# Changing a nanobody against an ascidian myelin P2-like protein

Target, myelin P2 protein-like from Ascidiacea (possibly one domain): MASPLFGKWKLEKSDNFDNYMKAVGVNIALRKMGAVVSSTSEISDVGGNKLRINTQSTFKSADVTFPLGEEFEEHTMDGRVTKTTIVWEGNDKLHQVQKWNDGKRICTLDWIYVDGGMDLRLECDGVVCVRHHSKC

Starting nanobody: QVQLVESGGGLVQPGRSLRLSCAASGYNISNAILAWYRQAPGKQRELVASILNERFIYYADSVKGRFTISRDNGKNTVYLQMNSLKPEDTAVYYCNVDVIGYWGQGTQVTVSS

Co-folded model of the target and the binder:
Amino acid sequence: MASPLFGKWKLEKSDNFDNYMKAVGVNIALRKMGAVVSSTSEISDVGGNKLRINTQSTFKSADVTFPLGEEFEEHTMDGRVTKTTIVWEGNDKLHQVQKWNDGKRICTLDWIYVDGGMDLRLECDGVVCVRHHSKC
Amino acid sequence: QVQLVESGGGLVQPGRSLRLSCAASGYNISNAILAWYRQAPGKQRELVASILNERFIYYADSVKGRFTISRDNGKNTVYLQMNSLKPEDTAVYYCNVDVIGYWGQGTQVTVSS
């Protein structure tokens, strides 16, 4: 499947990230460290209805290969273990749902192609953060 | 089952040192963010120190220069070396791993003449 989201993306700017991290339950030490982290994310098609999202940062790295539309176990960079589902919405948006704390907590991530860039929209408990990326 | 066990607390005179340990089981701390918190009676829990690796280490201003956090991934253990202890360091000290909310039962540190 062709998508403008495939490729490598550099984090340029985050809006409201500290409040999002608070809503998730990230402690102040992690939030202070996370505020100064640079990162890149690479999204690729690996065949067999699977995608790979490889995030490299000065803090922690995550390399996740997952089946589209099927639940998998995700170990997040902030240290949660979630039951995660990721689906396409059209060819320019990935919708990711993370369920955790025995299904009692849900966070969502939308990976959105926007006019030559990529916005990662994070939401937990009504708190929205947008992390803006440029193609690299 | 994830378990964190703090040890090394005790009663010491001002100016002395203690080393706290937190041994983890059921969870691999090798790539985790590790933290020490403390809570004095009637006070809110406060972050004392945190470490991911040698390049990402945080200390509260009240302990900077006196306390050192370190980790031993082979023993799945995090440490807090506490030098030049003061009465205001008196608290229960807790270790914490990542966001998952695992906390030990705490170890009491009392600094008193």
């Amino acid at each position: 499947m062709a998508s403008p989201l495939f490729g490598k993306w550099k984090l340029e700017k985050s809006d409201n990230f500290d409040n999002y991290m608070k809503a998730v339950g990230v402690n102040i030490a992690l939030r202070k460290m996370g505020a100064v982290v640079s990162s890149t994310s690479e999204i690729s098609d690996v065949g067999g209805n699977k995608l790979r999202i490889n995030t490299q940062s000065t803090f922690k790295s995550a390399d996740v290969t997952f089946p589209l539309g099927e639940e998998f176990e995700e170990h997040t960079m902030d240290g949660r273990v979630t039951k995660t589902t990721i689906v396409w919405e059209g060819n320019d948006k990935l919708h990711q749902v993370q369920k955790w704390n025995d299904g009692k907590r849900i966070c969502t991530l939308d990976w959105i192609y926007v006019d030559g860039g990529m916005d990662l929209r994070l939401e937990c408990d009504g708190v929205v953060c947008v992390r803006h990326h440029s193609k690299c | 089952q994830v378990q964190l066990v703090e040890s090394g607390g005790g009663l010491v005179q001002p100016g002395r040192s203690l080393r706290l340990s937190c041994a983890a089981s059921g969870y691999n701390i090798s790539n985790a963010i590790l933290a020490w918190y403390r809570q004095a009676p009637g006070k809110q829990r406060e972050l004392v120190a945190s470490i991911l690796n040698e390049r990402f280490i945080y200390y509260a201003d009240s302990v900077k220069g006196r306390f050192t956090i370190s980790r031993d991934n082979g023993k799945n253990t995090v440490y807090l070396q506490m030098n030049s202890l003061k009465p205001e360091d008196t608290a229960v000290y807790y270790c914490n791993v990542d966001v998952i909310g695992y906390w030990g039962q705490g170890t009491q540190v009392t600094v008193s003449s």

The site spans a helical stretch of the target, Ile28 to Val36, and nearby residues including Thr58, Phe59, Lys60 and Asp78. Numbering is sequential along each chain, not by antibody convention. All structures and binding outcomes here are computed predictions, not experimental measurements.

Each variant is compared with the template, the best design so far. Changes are always in the binder.

## Variant 1

Q: What does V99H do in CDR3?

A: It ranks worse. Binder Val99 lies against the target's Gly25, Val26 and Asp78, and with histidine no reliable pose emerges. A larger, polar ring may fit poorly here.

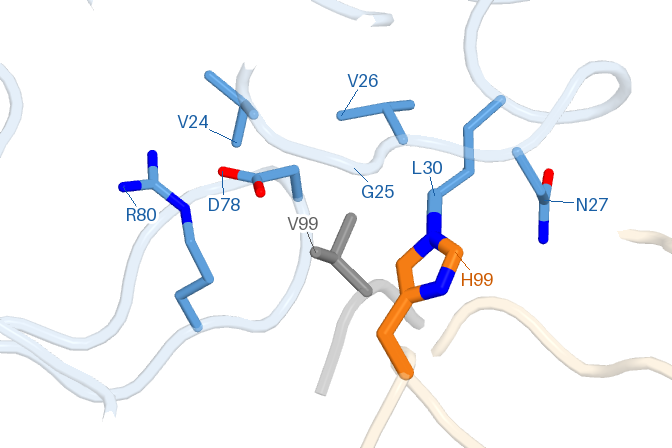
V99H near target Gly25, Val26 and Asp78, with the old side chain gray, the new orange and target residues blue. In every panel, a dashed line is a polar contact in that particular model; the text follows the consensus of the predictions, so the two can differ.

## Variant 2

Q: How do N31G and D98G fare?

A: They rank about level, so the template stays. Binder Asn31 loses its backbone hydrogen bond with target Lys60, and Asp98 its salt bridge to that lysine. The pose shifts and binder Ser50 gains a hydrogen bond to target Asn27, perhaps compensating.

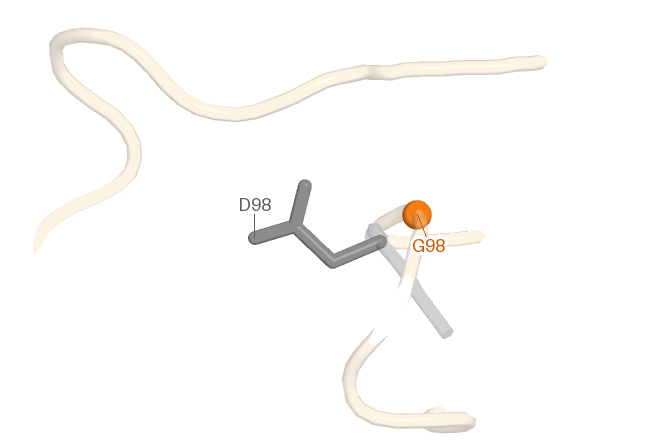
D98G, with the old binder laid onto the new pose and no target residue close enough to draw.

## Variant 3

Q: What follows from I33Y, L52W and N96L?

A: The trio ranks far worse, with no dependable pose. Binder Ile33 meets target Leu30 and Phe59, Leu52 meets Phe59 and Lys60, and Asn96 has no steady contact. The new rings may crowd Phe59.

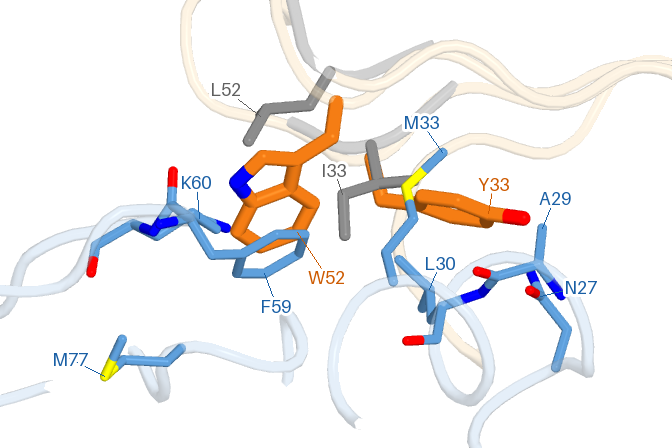
L52W and I33Y laid onto the earlier pose, near target Leu30, Phe59 and Lys60.

## Variant 4

Q: What happens with I33V, L52Y and F56M?

A: This variant ranks far better and becomes the template. In a shifted pose, binder Val33 meets target Ala29 and Met33 instead of Leu30 and Phe59. Tyr52 keeps leucine's partners, adds Met33 and hydrogen-bonds to the Phe59 backbone. Met56 holds Met33 and Phe59, trading Thr58 for Val37.

Elsewhere, binder Ser50 gains a hydrogen bond to the target's Ala29 backbone, while Asn31 loses its bond to Lys60. The combination probably fits the hydrophobic patch more closely, but no single change can claim the credit.

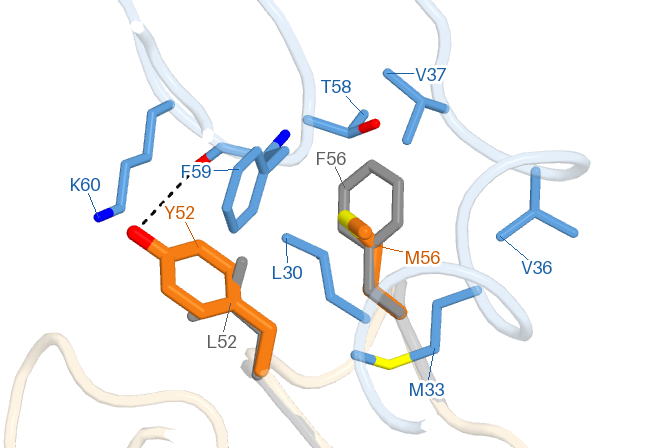
F56M and L52Y near target Met33, Val37 and Phe59, with the old binder laid onto the new pose.

## Variant 5

Q: How do Y52Q and N53S compare?

A: They are computed to be strongly unfavorable, leaving the pose uncertain. Binder Tyr52 and Asn53 hydrogen-bond to the target backbone at Phe59 and Thr58, respectively. Glutamine lacks the ring, and serine may be too short to reach.

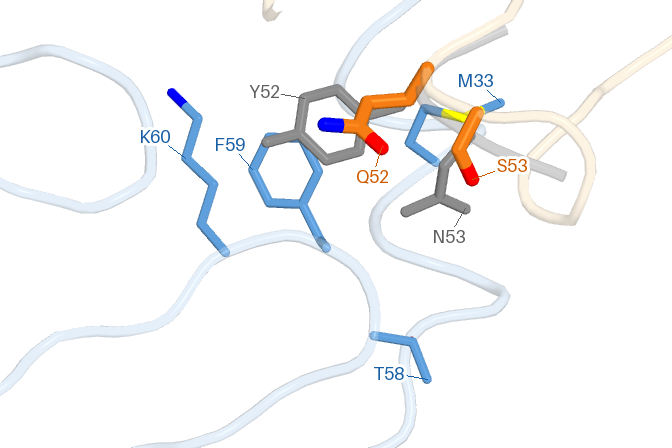
Y52Q and N53S near target Thr58, Phe59 and Lys60.

## Variant 6

Q: What about Y52L, E54K and M56F?

A: Together they rank far worse, and no pose is trustworthy. Two changes restore starting residues, giving up tyrosine's hydrogen bond and methionine's flexibility beside target Phe59. Binder Glu54 has no steady contact, but its charge reversal could also contribute.

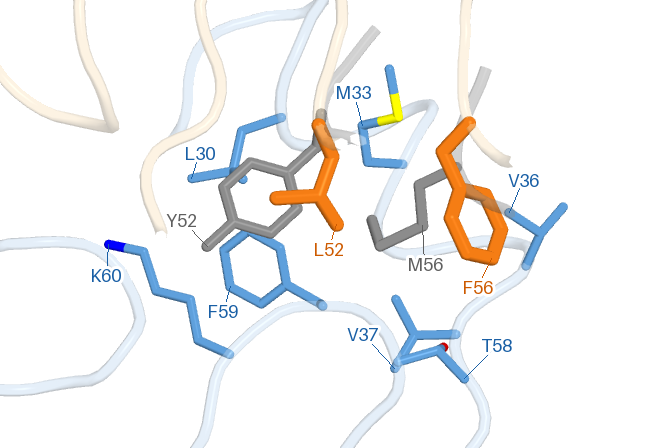
M56F and Y52L near target Met33, Val37 and Phe59.

## Variant 7

Q: What does M56E do alone?

A: It ranks far below the template, without a credible pose. Binder Met56 rests among target Met33, Val37 and Phe59, where burying a charge is probably costly.

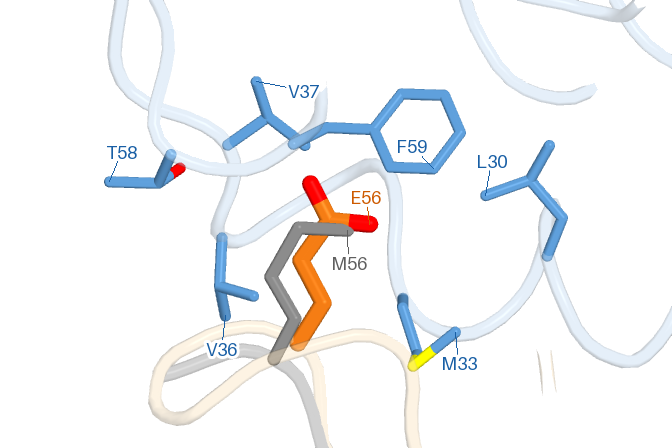
M56E laid onto the earlier pose, near target Met33, Val37 and Phe59.

## Variant 8

Q: How do S50M and Y58S fare?

A: The pair is computed to be very unfavorable, and the pose becomes unreliable. Binder Ser50 sits against target Ala29 and Met33, and Tyr58 against Lys32. Methionine lacks serine's hydrogen-bonding hydroxyl, while serine at 58 offers little surface.

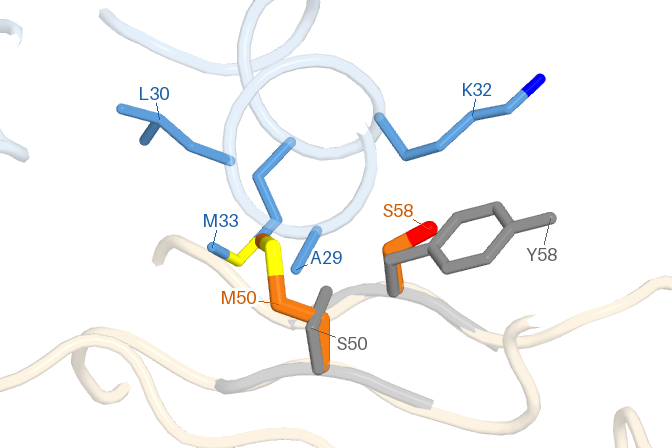
S50M and Y58S laid onto the earlier pose, near target Ala29, Lys32 and Met33.

## Variant 9

Q: What comes of V33E and Y58L?

A: The result ranks far worse, with no settled pose. Glutamate brings charge to where binder Val33 meets target Ala29 and Met33, and leucine removes the ring beside Lys32. Either could be responsible.

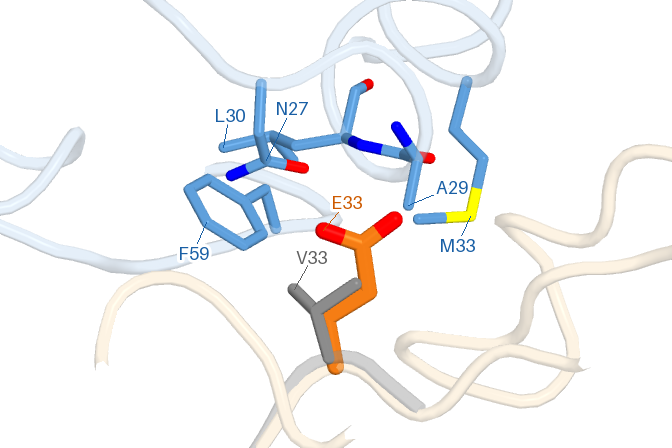
V33E laid onto the earlier pose, near target Ala29, Leu30 and Met33.

## Variant 10

Q: What is the effect of S50W?

A: It is computed to be strongly unfavorable, yielding no convincing pose. Binder Ser50 is close enough to bond to the target's Ala29 backbone, suggesting too little room for tryptophan.

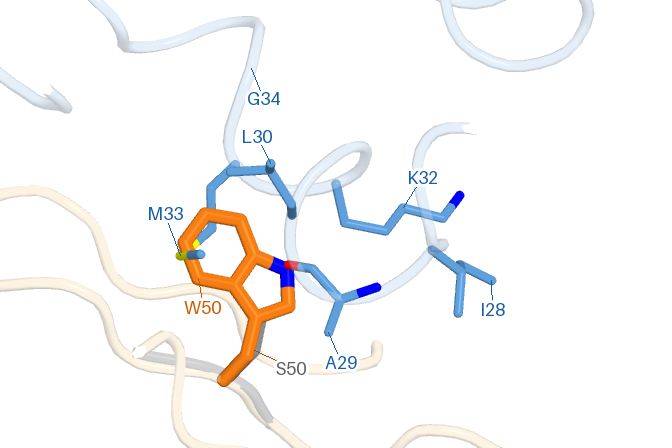
S50W laid onto the earlier pose, near target Ala29 and Met33.

## Variant 11

Q: How do N31Y, Y52I and Y58D compare?

A: They rank far worse, leaving the placement in doubt. Binder Asn31 only grazes target Lys60, so losing the tyrosines beside Phe59 and Lys32 seems likelier to matter, though neither loss is isolated.

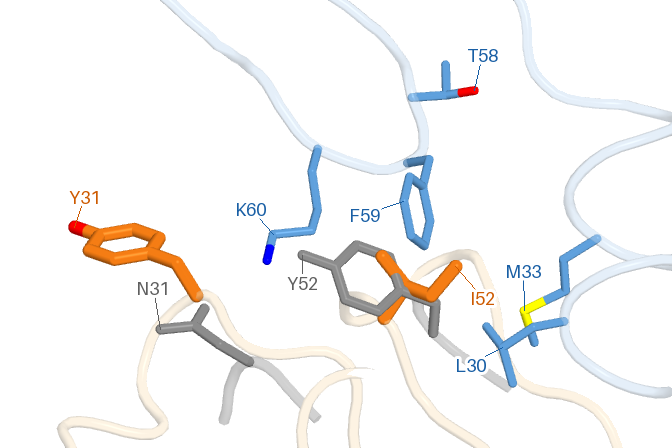
Y52I and N31Y near target Met33, Phe59 and Lys60.

## Variant 12

Q: What happens with N31S, S50I and I51M?

A: This set ranks far worse and has no dependable pose. Binder Asn31 and Ile51 merely brush target Lys60 and Met33. Replacing Ser50 with something bulkier against Ala29 is again a plausible cause.

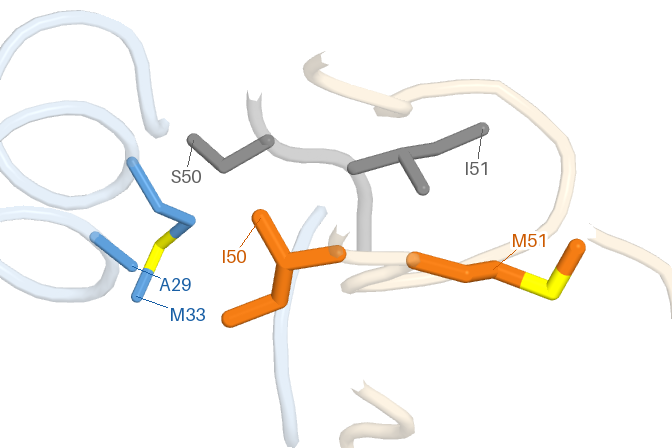
S50I and I51M near target Ala29 and Met33.

## Variant 13

Q: What does V33Y do?

A: The change is computed to be highly unfavorable, with no reliable pose. Tyrosine probably overfills the space that binder Val33 occupies beside target Ala29 and Met33, which may also help explain variant 3.

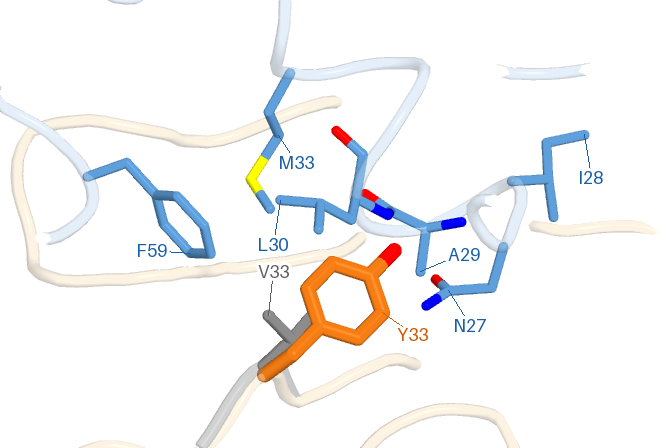
V33Y laid onto the earlier pose, near target Ala29, Leu30 and Met33.

## Variant 14

Q: How does N31D fare?

A: It ranks better and becomes the template. Where asparagine only grazes target Lys60, the similarly sized but negative aspartate forms a salt bridge, the likely source of the gain. Binder Val33 also picks up target Leu30, while Tyr52 loses Met33.

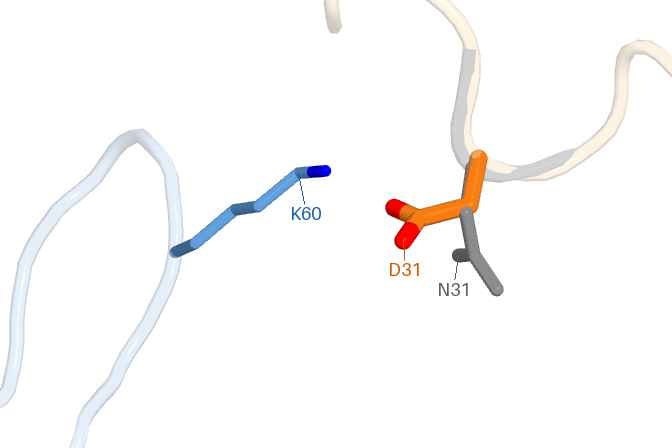
N31D beside target Lys60.

## Variant 15

Q: What follows from A35F and Y58W?

A: The pair is computed to be favorable and is carried forward. Binder Ala35 hardly reaches target Ala29, whereas Phe35 meets Leu30. Trp58 keeps tyrosine's contact with target Lys32 and extends to Ile28 and Ala29. Broader hydrophobic coverage probably helps, though the changes' shares are unknown.

Around target Lys60, binder Asp31 exchanges its salt bridge for a backbone hydrogen bond, and Asp98 forms a salt bridge instead.

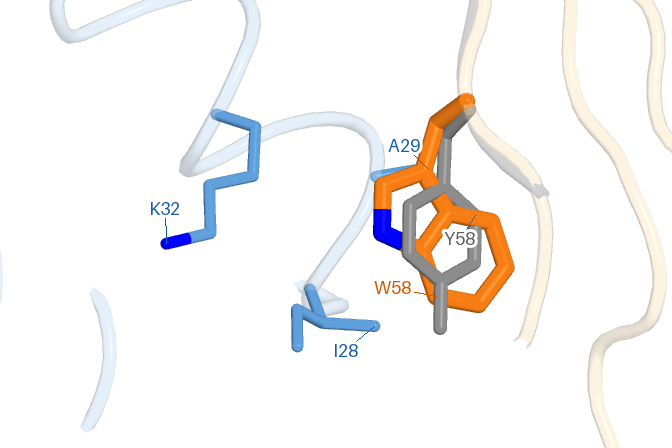
Y58W near target Ile28, Ala29 and Lys32, with the old binder laid onto the new pose.

## Variant 16

Q: What is the effect of V33D?

A: It ranks far worse, without a credible pose. Binder Val33 now nestles among target Leu30, Met33 and Phe59. Aspartate is similar in size, so its charge is the likely problem.

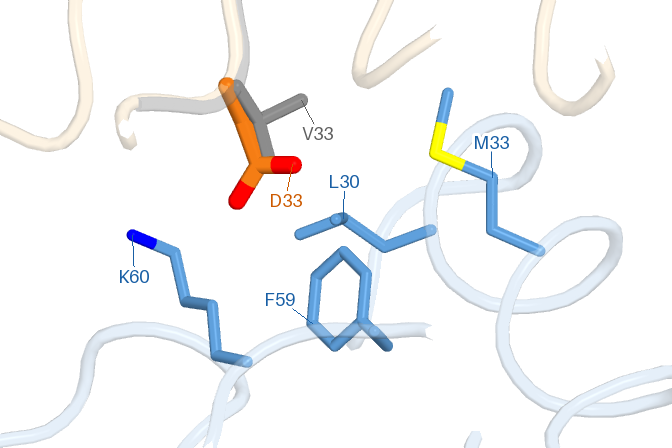
V33D laid onto the earlier pose, near target Leu30, Met33 and Phe59.

## The resulting design

Variant 15 is the best overall. It carries N31D, I33V, A35F, L52Y, F56M and Y58W, ranks far better than the start and has a confidently predicted interface.

Final sequence: QVQLVESGGGLVQPGRSLRLSCAASGYNISDAVLFWYRQAPGKQRELVASIYNERMIWYADSVKGRFTISRDNGKNTVYLQMNSLKPEDTAVYYCNVDVIGYWGQGTQVTVSS

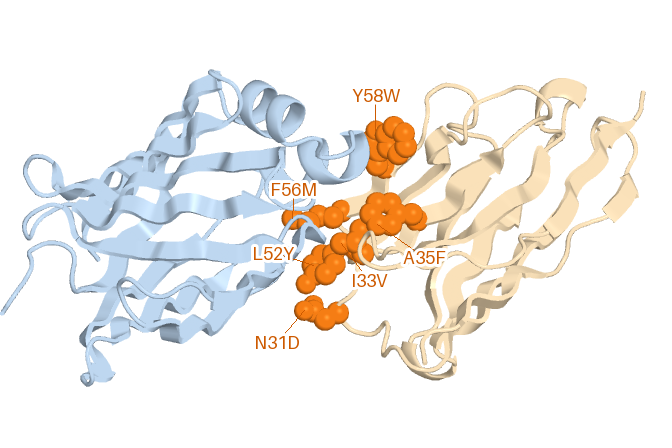
The whole final complex, target pale blue and binder pale orange, with side chains that differ from the start as orange spheres.

## What this target wants

The predictions favor covering the target's Leu30, Met33 and Phe59 with a compact hydrophobic residue at binder position 33, a tyrosine at 52 that also bonds to the backbone, and a flexible, nonpolar methionine at 56. They favor Phe35 and Trp58 together along the target helix, and acidic residues at 31 and 98 near target Lys60, although the evidence is clearer for 31.

They disfavor negative charge at binder positions 33 and 56, large rings at 33 and 50, and, in the starting design, histidine at 99. Replacing Tyr52 or shrinking Tyr58 also looks unfavorable, though both are tested only alongside other changes.